Researcher: The target is a BrnT family toxin from Dyadobacter: MHIILVDLQLAPLNFDWDKGNERKSEEKHQILNIEAESTFRDLDRLILISNRSREVRFLCIGTSFLKRILTSYFLVRDGKVRIIGTRVAREKEKELYCKSK

The starting minibinder is: MKPEIRLLLKLKELAQMFLENGIDVEIILPAKGGTGTVEIYVDKSVDKEKGEKVEAEIVKKLREHFEREKALAAAQ

Predicted complex (target, then binder):
Amino acid sequence: MHIILVDLQLAPLNFDWDKGNERKSEEKHQILNIEAESTFRDLDRLILISNRSREVRFLCIGTSFLKRILTSYFLVRDGKVRIIGTRVAREKEKELYCKSK
Amino acid sequence: MKPEIRLLLKLKELAQMFLENGIDVEIILPAKGGTGTVEIYVDKSVDKEKGEKVEAEIVKKLREHFEREKALAAAQ
Repeated sequence: MHIILVDLQLAPLNFDWDKGNERKSEEKHQILNIEAESTFRDLDRLILISNRSREVRFLCIGTSFLKRILTSYFLVRDGKVRIIGTRVAREKEKELYCKSK
Repeated sequence: MKPEIRLLLKLKELAQMFLENGIDVEIILPAKGGTGTVEIYVDKSVDKEKGEKVEAEIVKKLREHFEREKALAAAQ
């Protein structure tokens, strides 16, 4: 592991919603889009990039305005965050999130 | 384009390159402003020496990226 000092400016993210993704998390996990978006605004959110599933995936792990830890899988499209699905974070994801604090 | 989005696209590029070479990586970004560490995990099935070279290359590419971002910010 190497340490890199990262000067991240927390700018507002724009989200990409259309009929392809806008109801998926609500229907499957009972998580509204505004709750999923709120986890990206968590100052302690983690963003992970992984290629372990034979594709490159982005994950965001953060606390929502309803005080639960969620994991969103997302893409970047047209300079926006496109949330593909959001669920309650798994135990290992919660541990990672809490440890990074 | 926002700097955070440019960083995500750079990380995707790096992860895709290693995927194409059969090397599993996981990169974790801190969300805290100003200061933080990027954590890099290479699959432990890769031997230690190769894993260290992969981590060093990722660190090198990220440092180059942030130097470019600094230069862009200063030019404004």

Modeller: All structures and outcomes here come from comparing computed models of the interface, not from measurement.

Researcher: The first candidate has I23→T and P30→R. Binder I23 makes a backbone hydrogen bond to target N51, while P30 only grazes target L8 and R45. What happens?

Modeller: It is expected to be a stronger binder and becomes the working design, with both mutations carried forward. Binder T23 keeps the bond, while R30 lies against target L46 and hydrogen-bonds to the backbone of target L96. Arginine's reach may help, though this pair alone cannot assign credit.

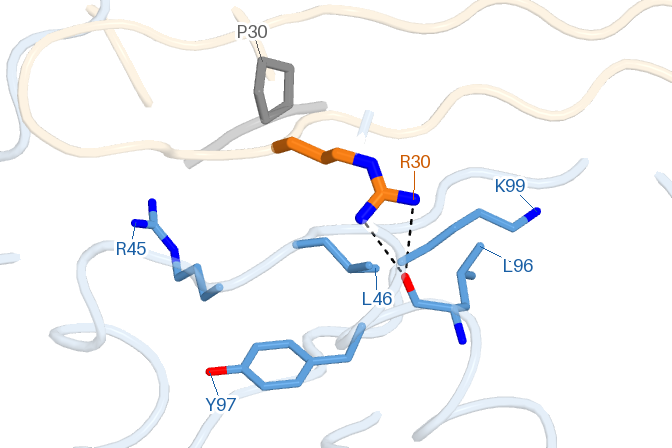
P30→R is shown near target L46 and L96, with the old side chain gray, the new one orange and target residues blue. These views use one predicted model apiece and draw its polar contacts as dashes; a bond that most other predictions lack is treated as absent in the text.

Researcher: What about L29→Q and K32→W? Binder L29 touches target L8 and pairs backbones with target I47; binder K32 pairs with target L43.

Modeller: Predicted binding is about the same, so neither is kept. Binder Q29 retains its pairing and hydrogen-bonds to target R45, and W32 meets target S100. Losing the salt bridge from binder E4 to target R45 may offset those gains.

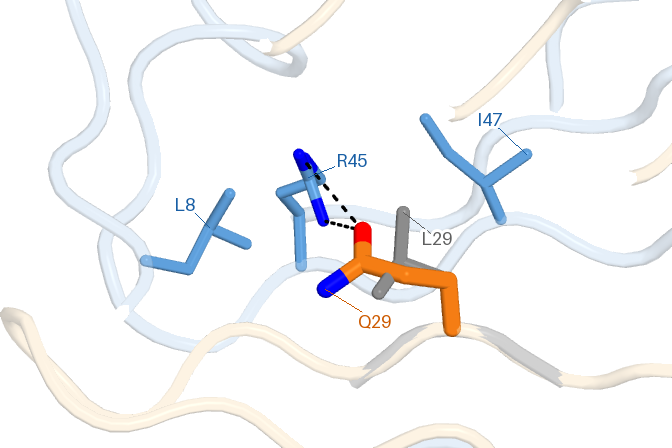
L29→Q appears beside target L8, R45 and I47.

Researcher: And E4→W with Y41→M? Binder E4 has that salt bridge and touches target L8; Y41 rests on target M1.

Modeller: A weaker binder is expected. Binder W4 reaches target L10, L13 and V81, and M41 still meets target M1. The new hydrophobic contacts may not repay the lost charge pairing.

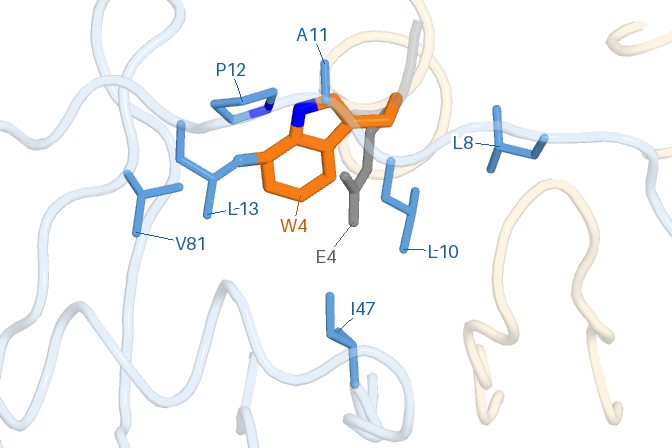
E4→W is drawn among target L10, L13 and V81.

Researcher: Take G34→N and T37→S. Binder G34, in a loop, skims target D7 and L8, while T37, in the second strand, contacts target I3.

Modeller: The prediction hardly moves, and the working design stays. Both new residues touch the target only lightly, suggesting that threonine's methyl group contributes little.

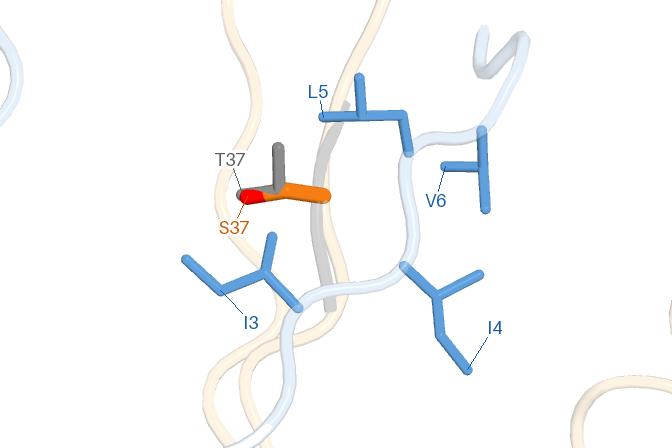
T37→S lies alongside target I3, I4, L5 and V6.

Researcher: How do L11→V and G33→L fare? Binder L11 touches target I49, and loop residue G33 pairs backbones with target L43.

Modeller: This candidate is expected to be a weaker binder. Binder V11 still reaches target I49, but L33 merely rests against target L43, and binder A31 loses its backbone bond to target R45. Glycine may permit a loop shape that leucine disfavors.

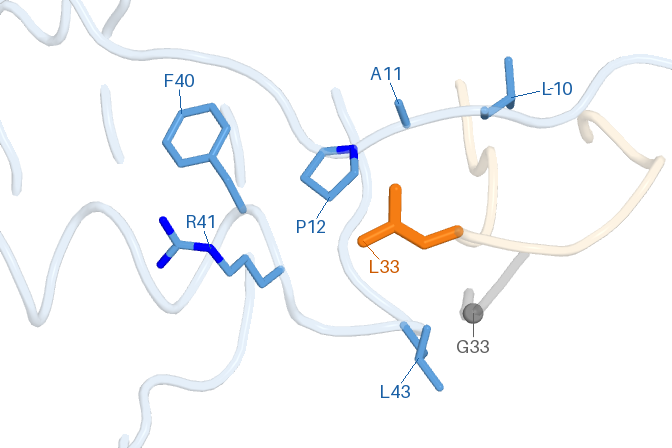
G33→L is shown near target L43, with the old binder laid onto the new pose.

Researcher: Consider A31→M and L62→K. Besides that backbone bond, binder A31 touches target L10; L62, in the second helix, sits against target I4.

Modeller: Expect a weaker binder. Binder M31 keeps alanine's contacts and adds packing against target R45, but K62 finds no stable partner. Replacing a hydrophobic contact with a charge could be the cost.

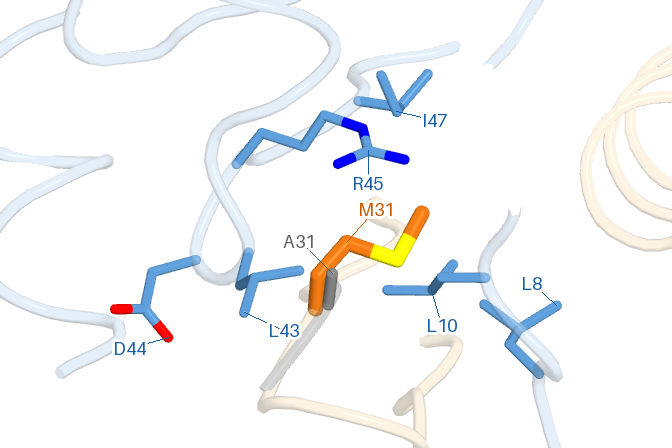
A31→M appears with target L10, D44 and R45.

Researcher: What do K12→M and I40→R do? Binder K12 lies across target V56 and F58, and I40 pairs backbones with target H2.

Modeller: They are predicted to make a weaker binder. Binder M12 keeps both contacts, whereas R40 touches target I3 and loses the pairing. The end of the second strand may be unsettled.

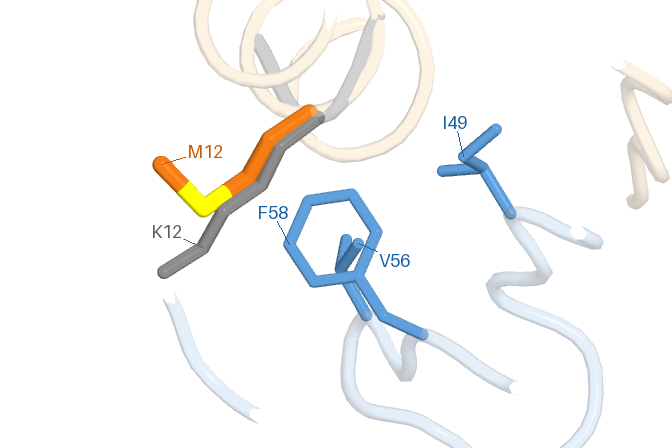
K12→M is drawn beside target V56 and F58.

Researcher: And K12→E, at the same spot, with I28→V? Binder I28 contacts target L46, L48 and L96.

Modeller: Modelled binding is comparable, so neither is adopted. Binder E12 retains only target F58, and V28 only target L46. The contacts given up seem dispensable, or small gains elsewhere compensate.

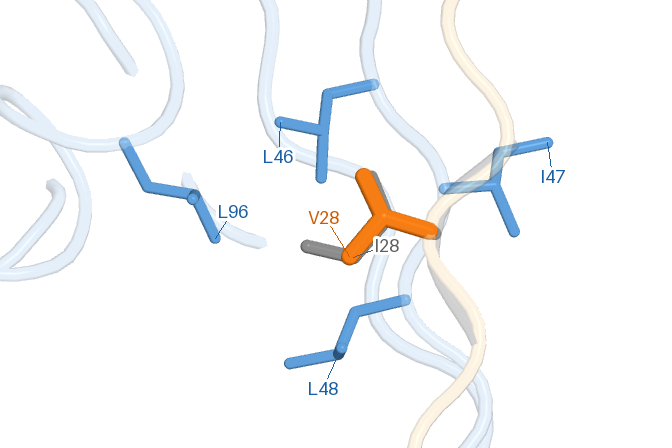
I28→V is shown with target L46, L48 and L96.

Researcher: What of K2→N with the reversal T23→I? Binder K2 hydrogen-bonds to the backbone of target P12, and T23's backbone bonds to target N51.

Modeller: No real difference is predicted, and the working design stands. Binder N2 loses its bond, while I23 keeps its own. Position 23 seems to act through its backbone, pointing to P30→R as the source of the earlier gain.

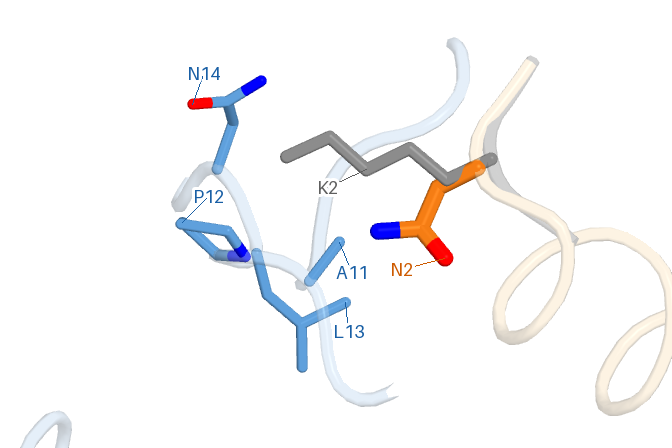
K2→N sits near target A11, P12 and L13.

Researcher: How about I5→R and L62→F? Binder I5 touches target L13 and G79, and L62 meets target I4.

Modeller: The pair is expected to give a weaker binder. Binder R5 hydrogen-bonds to the backbone of target G79 but leaves target L13, and F62 scarcely reaches target I4. Either loss of aliphatic packing could matter.

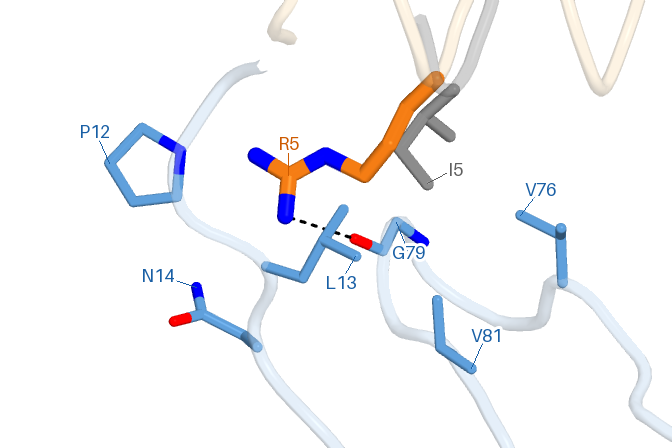
I5→R appears among target L13, V76 and G79.

Researcher: Take A15→H and R63→Y. Binder A15 sits against target V56 and makes a backbone bond to target N51; R63 brushes target H2 and I4.

Modeller: The prediction is a weaker binder, although Y63 now lies against target I4. Binder H15 contacts target I49 in place of alanine's partners, and neighboring helix contacts disappear. Histidine is probably too bulky here.

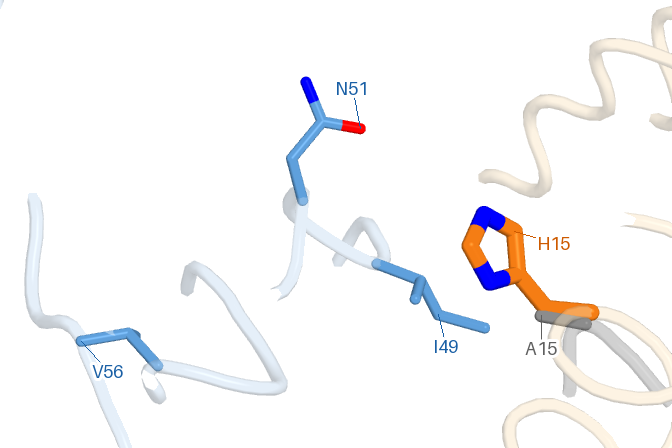
A15→H is drawn with target I49, N51 and V56.

Researcher: What happens with L8→R and E26→V? Binder L8 nestles among target I47, F58, F74 and V76, and E26 touches target L48 and S50.

Modeller: This is expected to be a far weaker binder. Of that pocket, binder R8 retains only target V76, and its charge comes close to target R45. Binder V26 meets target L48 and R52. Lost hydrophobic packing and repulsion are the likely causes.

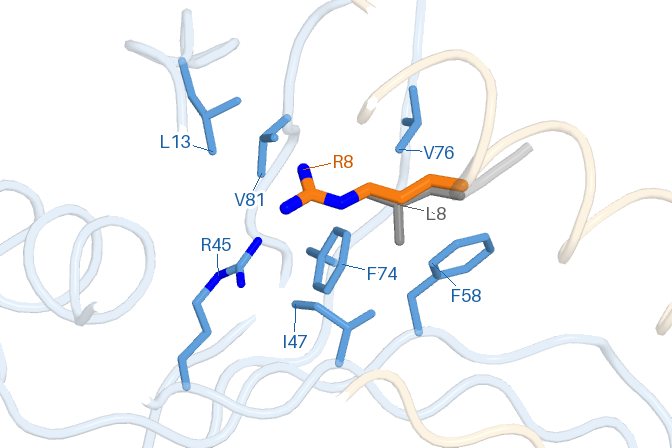
L8→R is shown amid target R45, I47, F58, F74 and V76.

Researcher: And L8→K in that pocket, with E39→R? Binder E39 only skims target M1, H2 and I3.

Modeller: Again a far weaker binder is expected. Its placement is too uncertain to read contacts from. Both candidates put a positive charge at binder position 8, which implicates that change without isolating it.

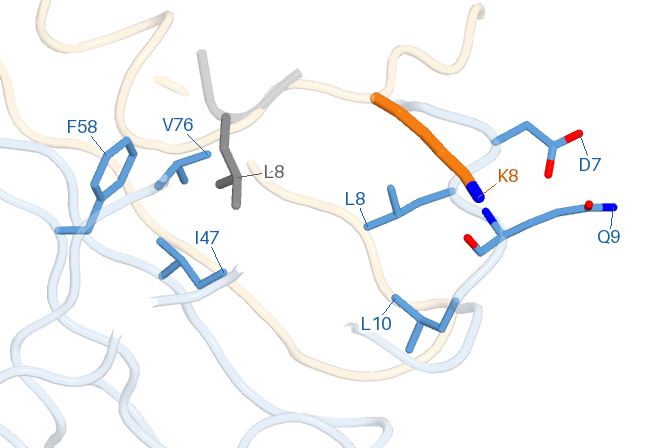
L8→K appears near target I47, F58 and V76, with the variant laid onto the earlier design's pose.

Researcher: Consider M1→L and E55→T. Binder M1 has no lasting contact, and E55 grazes target M1 and H2.

Modeller: Predicted binding stays level, so neither is kept. Binder L1 brushes target G79 and T55 rests on target H2, contacts probably too peripheral to matter much.

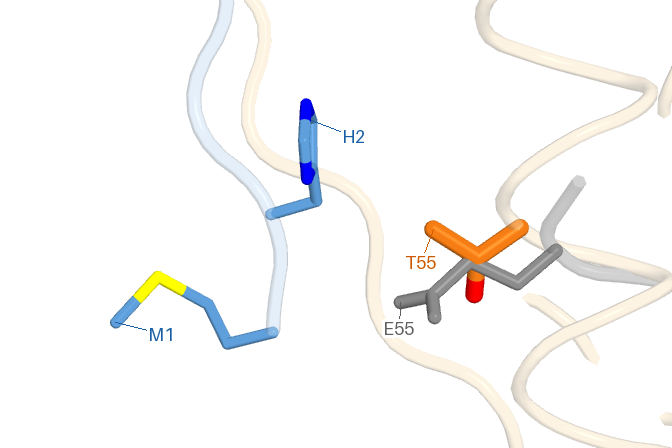
E55→T lies beside target M1 and H2.

Researcher: What about K2→N with V38→I? Binder K2 bonds to target P12, and V38 pairs backbones with target I4.

Modeller: It should bind about equally in the model, leaving the working design unchanged. Binder N2 drops its bond, while I38 keeps the pairing and reaches target V6. Both beta-branched residues seem to suit this strand.

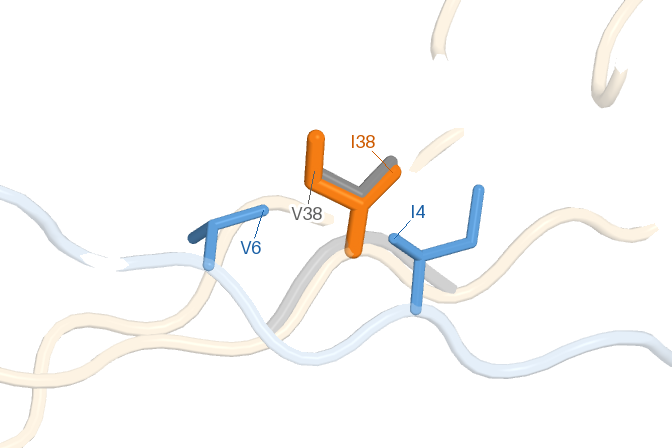
V38→I is drawn next to target I4 and V6.

Researcher: And K2→N with G36→Y? Binder G36 pairs backbones with target V6.

Modeller: The prediction is another tie, and neither is adopted. Here binder N2 keeps the bond to target P12. Binder Y36 retains its pairing, touches target V6, L8 and L10, and hydrogen-bonds to target R45. The contacts don't explain the lack of gain.

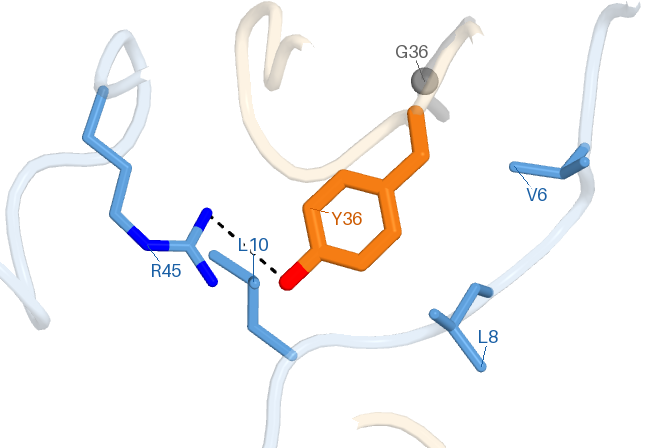
G36→Y appears with target V6, L8, L10 and R45.

Researcher: How do F18→A and A31→Y fare? Binder F18 hardly reaches target N51; A31 touches target L10 and pairs backbones with target R45.

Modeller: This candidate is expected to be a stronger binder, and both mutations enter the working design. Binder A18 remains marginal, while Y31 keeps the pairing and spreads across target L8, L10, D44, R45 and I47. The ring plausibly fills space that alanine leaves open, though F18→A may contribute.

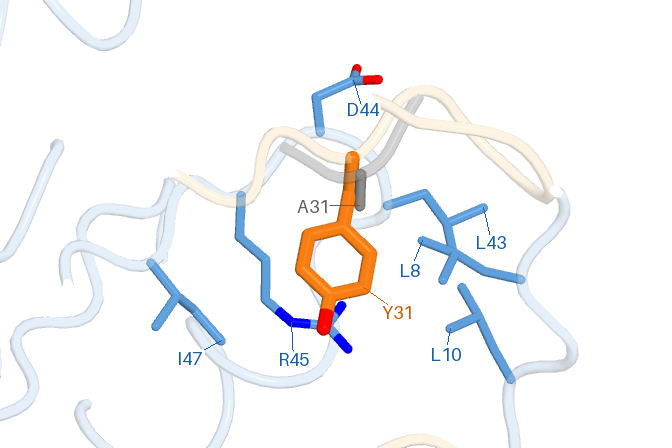
A31→Y is shown among target L8, L10, D44, R45 and I47.

Researcher: From there, what do T23→R and Y31→F do? Binder T23 has its backbone bond to target N51, and Y31 the contacts just described.

Modeller: Expected binding is much the same, so neither is kept. Both backbone bonds survive, and binder F31 still contacts target L10, D44 and R45, though not target L8 or I47. Tyrosine's hydroxyl appears unnecessary.

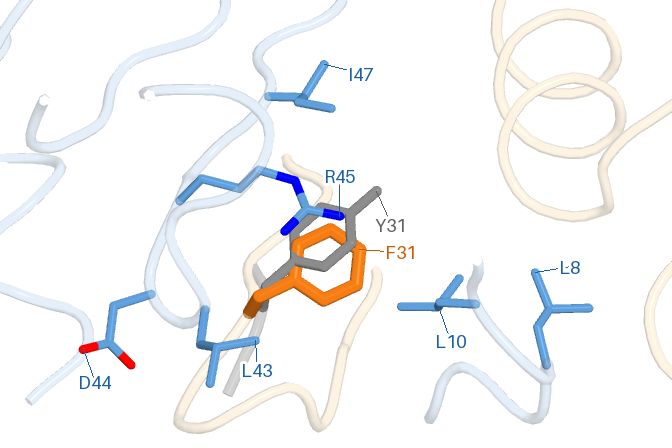
Y31→F is drawn with target L8, L10, D44, R45 and I47.

Researcher: Which design ranks highest overall?

Modeller: The one carrying F18→A, I23→T, P30→R and A31→Y, which is expected to be a far stronger binder than the start: MKPEIRLLLKLKELAQMALENGTDVEIILRYKGGTGTVEIYVDKSVDKEKGEKVEAEIVKKLREHFEREKALAAAQ

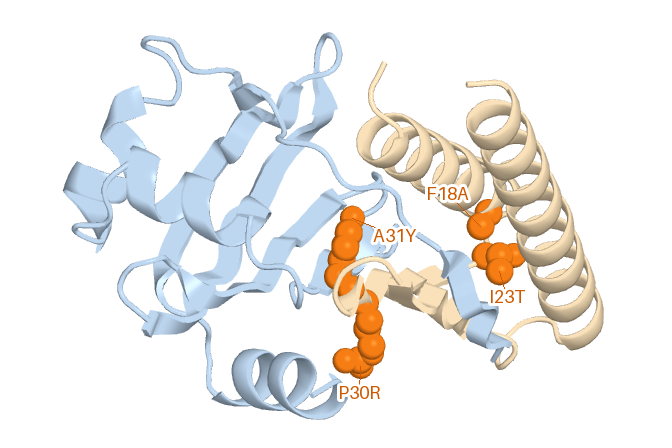
The whole complex shows the target in pale blue and the binder in pale orange, with side chains that differ from the start as orange spheres.

Researcher: So what does this target want from a binder?

Modeller: The predictions favor backbone pairing along two target strands: binder V25, I27 and L29 with target N51, I49 and I47, and binder G36, V38 and I40 with target V6, I4 and H2. Beside these, binder L8 fills the hydrophobic pocket of target I47, F58, F74 and V76.

Because mutations come in pairs, individual preferences are inferences. On the binder, the predictions favor arginine at 30 reaching target L96, an aromatic ring at 31 against target L10 and R45, and an acid at 4 facing target R45. They also favor aliphatic residues at binder positions 5 and 62, a small one at 15 and glycine at 33, while 2 and 23 look tolerant.

Above all, they argue against positive charge at binder position 8, and then against bulk at 15 and changes at 33 or 40 that sacrifice backbone pairing.